The target was a C-type lysozyme inhibitor domain-containing protein.

Target sequence: MKNCLMVAAALLTLSGCGLMSHSDPQQIETLHYTCGTMPLTVKLDNPQQQVSLILDGKPLTLKQQVAASGTRYSDGNYVFWSKGDGAFIERNDKIIIDDCQLQSGR

Starting binder: PKNFSEEEIKEIIKKFKELSRKNAEKNGIKPLEYSDEELFKIIIEGAKSERRKAKKFLDEEFLELFNSILN

Computed backbone of the complex, before any changes:
């Protein structure tokens, strides 16, 4: 039990202590999904309450919508909806991309 | 099925706001602030369209709210 306290200090170098004193980039996260075999990169912008992604070469900016389950973003035509590590994309009330799984755990 | 009283509409909105706030905290995102008018439109659109395939992500409490709306 006493030896556990000495290990915790060694991980601070990876945390990027200097970056932690600045919260600016921490508000925007890049999330990497795989939808079947298709990679999907989603930029989460919590201060702007939106996500950005490129779908089939088309840049999309989707605004956060109220949801009772998961997190949901839309521009009126497209929806990006995630819950836990799973997500899907709709267009015009139809799921067009299914079975997205978040790849980077943190 | 669409003839809700004003009091029923307010209760639906209140319930949905409560669920969505809890949900936003659970997911580590900032709760949204909608006007009651915008929020009610979102609730009704969700209920009418069903978003049948989005049901994979719906909680049972939210489904009960939808059922009370669609009555």
């Amino acid at each position: 039990m006493k030896n556990c306290l000495m290990v915790a200090a060694a991980l601070l170098t990876l945390s990027g202590c200097g970056l932690m004193s600045h919260s600016d980039p921490q508000q925007i996260e890049t999330l990497h999904y795989t939808c079947g075999t298709m990679p999907l990169t989603v930029k989460l912008d919590n201060p702007q309450q939106q996500v950005s992604l490129i779908l089939d070469g088309k840049p999309l900016t989707l605004k956060q919508q109220v949801a009772a389950s998961g997190t949901r973003y839309s521009d009126g035509n497209y929806v990006f909806w995630s819950k836990g590590d799973g997500a899907f994309i709709e267009r015009n009330d139809k799921i067009i991309i299914d079975d997205c799984q978040l790849q980077s755990g943190r | 099925p669409k003839n809700f009283s004003e009091e029923e509409i307010k209760e639906i909105i209140k319930k949905f706001k409560e669920l969505s706030r809890k949900n936003a905290e659970k997911n580590g995102i900032k709760p949204l602030e909608y006007s009651d008018e915008e929020l009610f439109k979102i609730i009704i659109e969700g209920a009418k369209s069903e978003r049948r395939k989005a049901k994979k992500f719906l909680d049972e409490e939210f489904l009960e709210l939808f059922n009370s709306i669609l009555n």

Every structure and effect described here came from computational prediction, not measurement.

## Candidate 1

Predicted affinity after F16I and R51A stood below that of the starting binder, which remained the baseline. These substitutions trimmed side chains in helices 1 and 3, but neither design could be placed reliably on the target, so contacts offered no explanation.

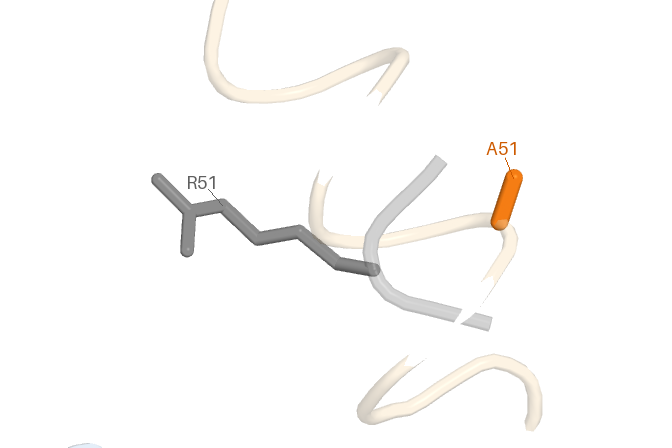
R51A, with the old side chain gray and the new one orange; target residues, blue in these close-ups, were too distant to draw. Throughout, dashed lines are the polar contacts of just the one model drawn; only those that persist from model to model count as bonds in the text.

## Candidate 2

Carrying K56R and F57I, the binder formed a modelled interaction that roughly matched the baseline's. This loop kept its positive charge and lost an aromatic ring, and the binding mode stayed uncertain. Neither substitution was kept.

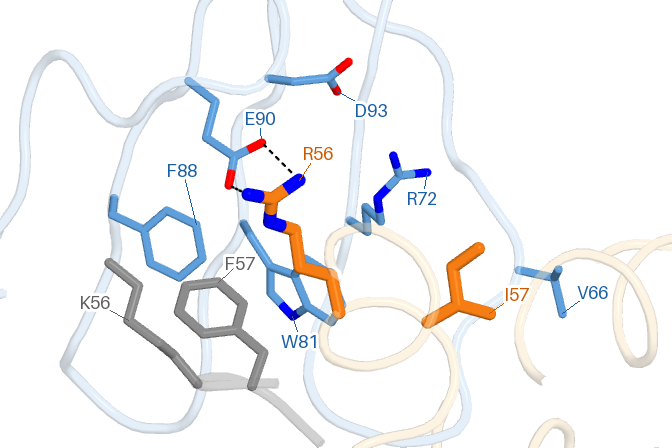
K56R and F57I near target Arg72, Trp81, Phe88 and Glu90.

## Candidate 3

With L32M and L58V, little predicted affinity was either gained or lost. Both exchanged one hydrophobic loop residue for another without settling where the binder sat, and both were dropped.

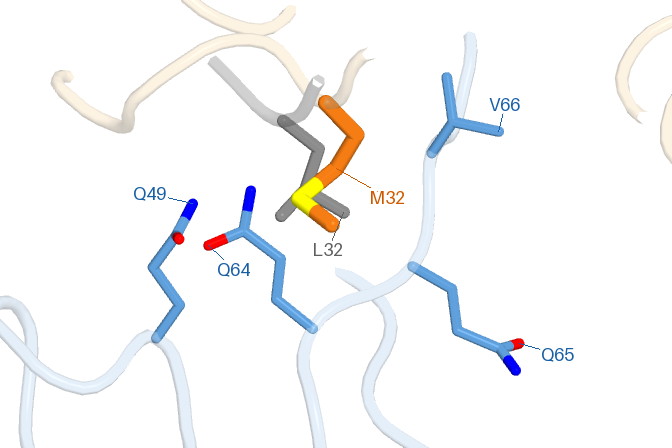
L32M near target Gln49, Gln64, Gln65 and Val66.

## Candidate 4

Computed affinity after K30A and F57Y stood about level with the baseline's. Removing a charge from one loop and adding a hydroxyl to another still gave no dependable placement, so the starting binder stayed.

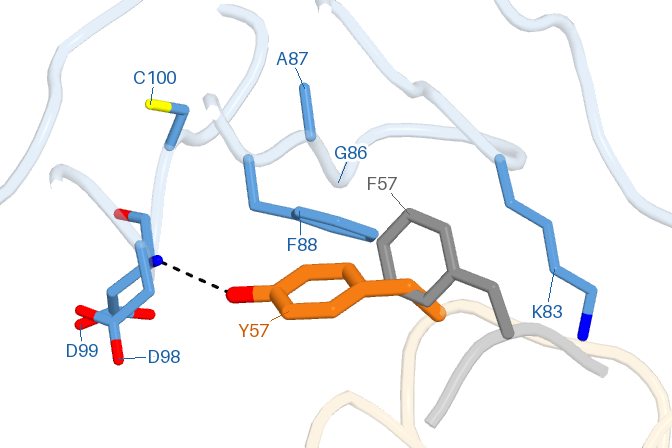
F57Y near target Lys83, Phe88, Asp98 and Asp99.

## Candidate 5

Carrying L58G and F62K, the binder was predicted to interact more strongly, and it became the baseline. It now had a credible position on the target, although the contacts did not explain the gain. The binder's loop residue Gly58 touched nothing consistently, and Lys62 in helix 4 lay near target Lys83, normally a repulsive pairing.

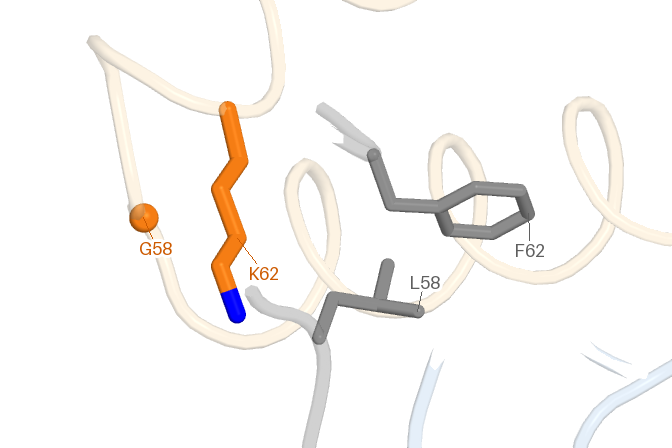
L58G and F62K, with no target residue near enough to draw.

## Candidate 6

As a result of K30F, G46N and G58L, predicted affinity was gained, and all three were carried forward. In binder helix 2, Asn46 rested against target Trp81, which glycine had only grazed. Filling that space may have helped, though its share was not isolated.

The binder's loop residue 30 kept its backbone hydrogen bond to target Gln64, and the restored Leu58 made no lasting contact. Binder Lys53 also came near the like-charged target Lys83.

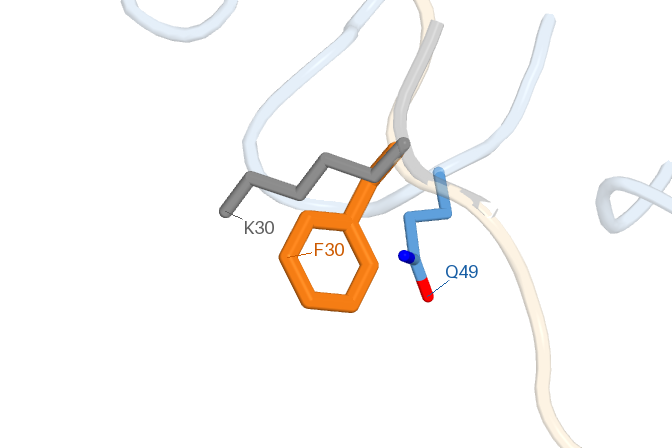
K30F near target Gln49.

## Candidate 7

Expected affinity after E64K and L65F stood above the baseline's, and both helix 4 substitutions were kept. Neither new residue touched the target steadily, whereas Leu65 had leaned on target Ala10.

The binder shifted, so that its Tyr34 hydrogen-bonded to the backbone of target Val66 and its Asn46 to target Gln65. These bonds may have outweighed the contacts lost at target Gln64 and Thr71, and the approach of binder Lys26 to target Lys83.

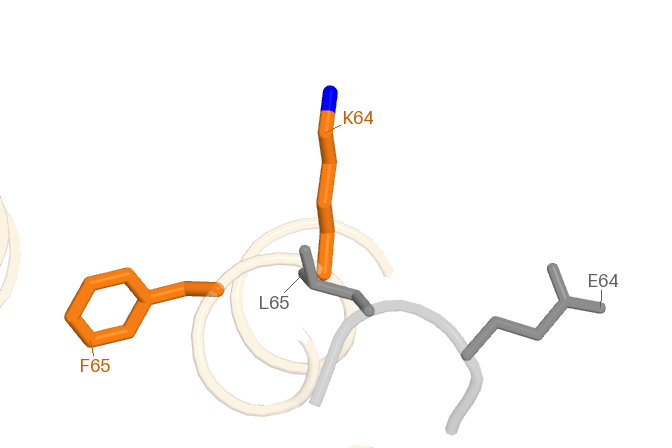
E64K and L65F, with no target residue near enough to draw.

## Candidate 8

Carrying the loop substitutions Y34F and K56I, the binder formed a weaker predicted interaction, and the baseline held. Binder Phe34 still lay against target Val66 but lacked the hydroxyl that had bonded to its backbone. Ile56 traded a salt bridge with target Asp98 for packing against target Phe88. Either polar loss could have mattered, as could the hydrogen bonds lost elsewhere to target Gln65 and Asp93.

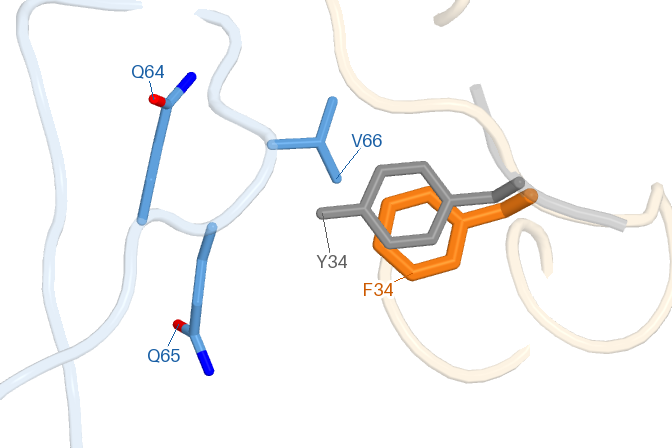
Y34F near target Gln64, Gln65 and Val66.

## Candidate 9

As a result of N23H, L39I and E50S, much predicted affinity was lost, and the candidate was dropped. In binder helix 1, Asn23 had hydrogen-bonded to the backbone of target Ala67 and Gly70, while Glu50 in helix 3 had bonded to that of target Ala68. A bulkier histidine and a shorter serine plausibly missed those bonds, though the variant had no reliable placement. Binder Leu39 had only brushed target Val66.

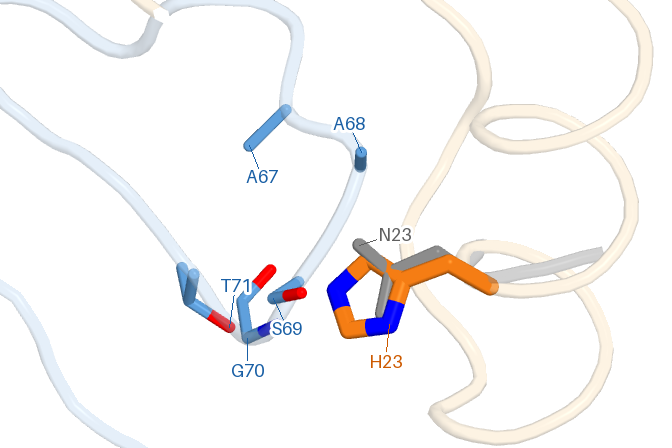
N23H near target Ala67, Ala68, Ser69 and Gly70.

## Candidate 10

Modelled affinity after E50F and F66W stood far below the baseline's, so neither was kept. Binder Glu50 and Phe66, the latter in helix 4, had both nestled against target Ala68. A phenylalanine side chain could not replace glutamate's hydrogen bond, and tryptophan may have crowded the target loop, but the new complex was too uncertain to tell.

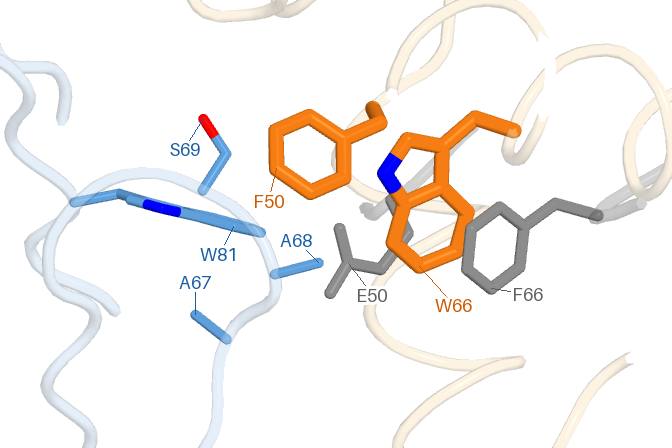
E50F and F66W near target Ala67, Ala68, Ser69 and Trp81.

## Candidate 11

Carrying N23I, N27Y and N46Y, the binder had a far weaker computed interaction and was set aside. Binder Asn23 had bonded to the target backbone and Asn46 to target Gln65 and Arg72, while Asn27 had only skimmed target Gly70. No clear binding mode survived, perhaps because these larger or greasier side chains could not reproduce the bonds of compact amides.

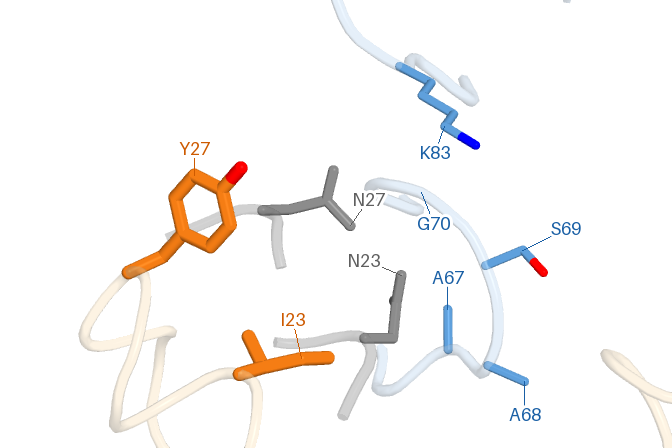
N23I and N27Y near target Ala67, Ser69, Gly70 and Lys83.

## Candidate 12

L32T and S49V cost a great deal of predicted affinity, and the baseline stayed. In the binder's loops, Leu32 had packed against target Gln64 and Gln65, and Ser49 had hydrogen-bonded to target Arg72 and Glu90. Threonine offered less packing surface and valine no hydroxyl, which may be why the binder no longer docked convincingly.

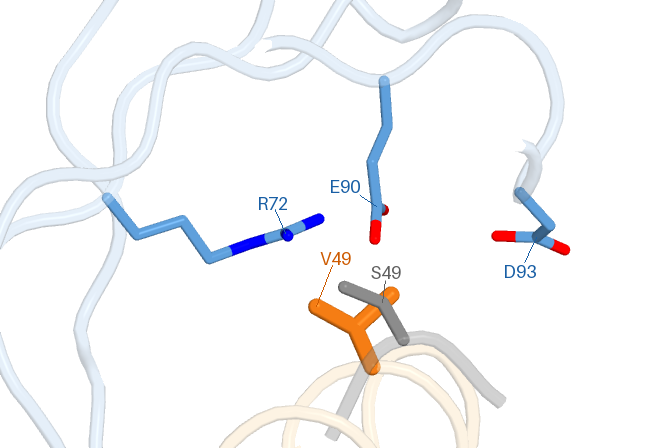
S49V near target Arg72, Glu90 and Asp93.

## Candidate 13

Predicted affinity after L19P, Y34R and E50D stood far below the baseline's, and none was retained. Binder Leu19 had scarcely reached target Ala68, but proline could have distorted helix 1. The other two substitutions replaced residues bonded to the backbone of target Val66 and Ala68. With three changes and no trustworthy complex, the cause remained open.

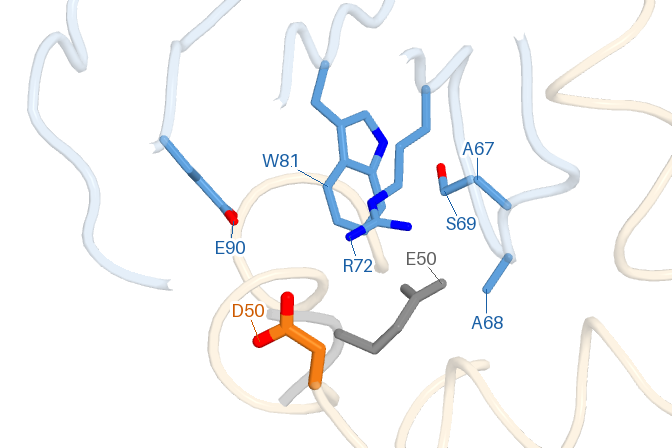
E50D near target Ala68, Arg72, Trp81 and Glu90.

## Candidate 14

Carrying N46H and K62F, the binder formed a far weaker modelled interaction and was discarded. Its His46 packed against target Arg72 and Trp81 but lost asparagine's hydrogen bonds. Binder Lys62 had been bonding to target Ser69 and the Ala68 backbone, whereas Phe62 found no steady partner. The binder shifted and its Ser49 and Glu50 lost bonds too, which new packing on target Ala87, Phe88 and Asp98 apparently could not offset.

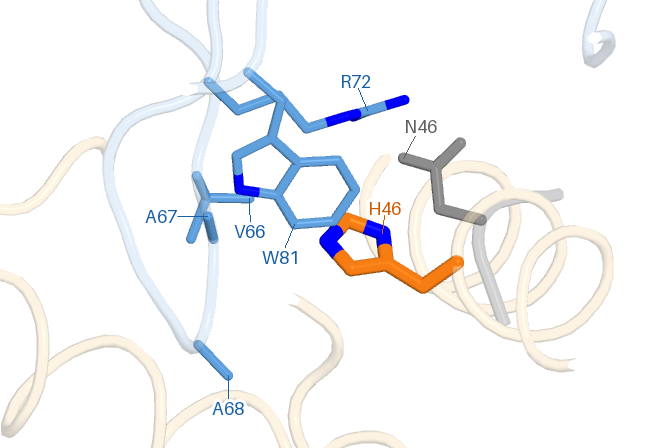
N46H near target Val66, Arg72 and Trp81.

## Candidate 15

As a result of F30W, I42L and N46L, expected affinity fell sharply, leaving the baseline unchanged. Binder Phe30 had lightly touched target Gln64, and Ile42 in helix 2 had rested on target Val66. Leucine's inability to make the hydrogen bonds of binder Asn46 was a plausible cause, but the variant's placement was too doubtful to check.

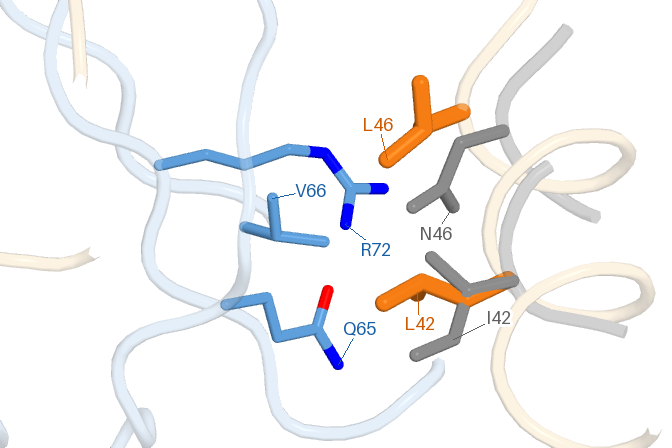
I42L and N46L near target Gln65, Val66 and Arg72.

## Candidate 16

Computed affinity after F16L and N46M stood far below the baseline's, and both were dropped. In binder helix 1, Leu16 lost the ring's contacts with target Val66 and Ala67. Met46 packed against target Val66 instead of bonding to Gln65 and Arg72. The binder moved, regaining contacts at target Gln64 and Thr71 but losing its Tyr34 hydrogen bond, seemingly a poor trade.

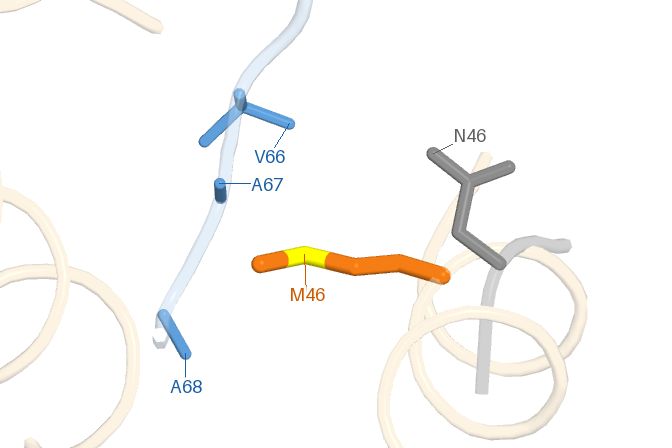
N46M near target Val66, Ala67 and Ala68.

## Candidate 17

Carrying N23R and F57L, the binder was predicted to interact far more weakly, so the baseline held. Arginine was probably too long for the snug position of binder Asn23 against the target loop, and leucine removed a ring that had lain on target Trp81. No dependable complex emerged to confirm either reading.

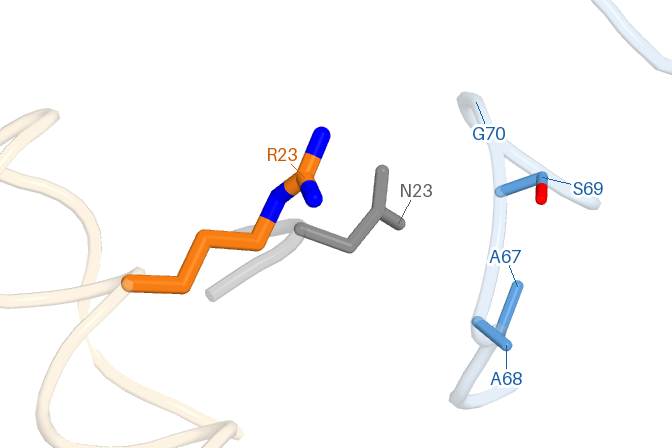
N23R near target Ala67, Ala68, Ser69 and Gly70.

## Candidate 18

As a result of P31I and R51G, much predicted affinity was gained, giving a new baseline. Neither old residue had held a steady contact. Now the binder's loop residue Ile31 made hydrophobic contact with target Val66, and Gly51 in helix 3 hydrogen-bonded through its backbone to target Glu90, perhaps because losing the side chain allowed a closer approach.

The binder also repositioned, adding hydrogen bonds from its Asn27 to target Gly70 and its Gly28 to target Gln49. Its Lys26 left target Lys83, although its Phe16 and Leu32 gave up some packing. Neither substitution could be credited alone.

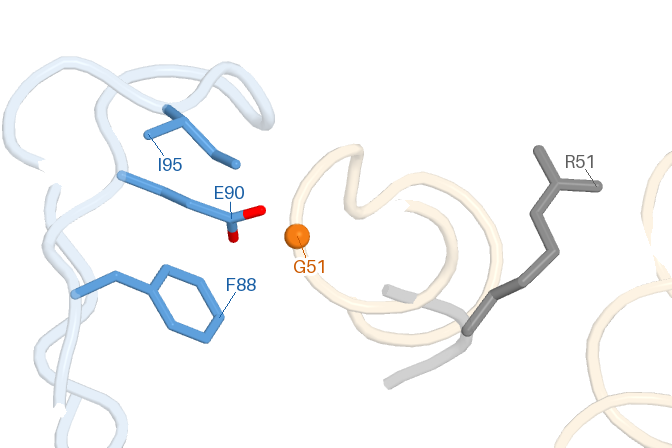
R51G near target Phe88, Glu90 and Ile95.

## Candidate 19

Predicted affinity after S49A, E50D and R52E stood far below the baseline's, and none was kept. Binder Ala49 lost serine's hydrogen bond to target Glu90. Binder Glu50 had bonded to target Glu90, Asp93 and Ile95 and lain along Lys94, but the shorter Asp50 made only glancing contact. Glu52 lost arginine's packing on target Trp81, and its added negative charge may have been unwelcome near the target's acidic residues.

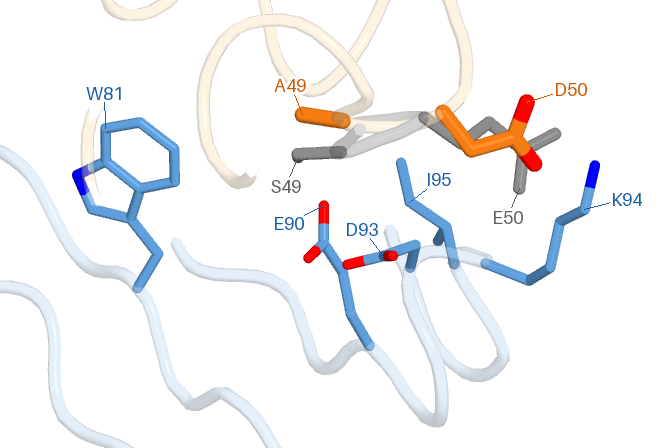
S49A and E50D near target Glu90, Asp93, Lys94 and Ile95.

## What the predictions favored

Candidate 18 was the best overall, with predicted binding far stronger than at the start. It carried K30F, P31I, G46N, R51G, F62K, E64K and L65F.

Final binder: PKNFSEEEIKEIIKKFKELSRKNAEKNGIFILEYSDEELFKIIIENAKSEGRKAKKFLDEEKLKFFNSILN

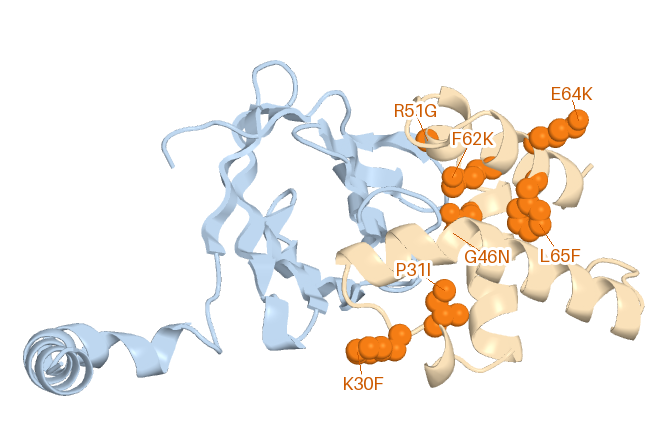
The final complex, with the target pale blue, the binder pale orange and side chains that differ from the start as orange spheres.

The predictions favored hydrophobic side chains around target Val66, supplied by binder Phe16, Ile29, Ile31 and Tyr34. The target loop from Val66 to Gly70 also offered its backbone for hydrogen bonds, which suited the Tyr34 hydroxyl and the small amides of binder Asn23 and Asn27. Binder Leu58 and Lys62 covered target Ala68.

Around target Glu90 and Ile95, the favored binder arrangement was a small hydroxyl at 49, a full-length glutamate at 50 and glycine at 51. The binder's aromatic Phe57 packed against target Trp81 and Phe88, its long Arg52 lay on Trp81, and its positive Lys55 paired with target Asp98 and Asp99.

The predictions disfavored trading hydrogen bonds for bulk or hydrophobicity. Every candidate that replaced binder Asn23, Tyr34, Asn46, Ser49 or Glu50 fared worse, although Asn46 was no longer among the final contacts. Because substitutions always came in groups, these preferences at single positions remained inferences.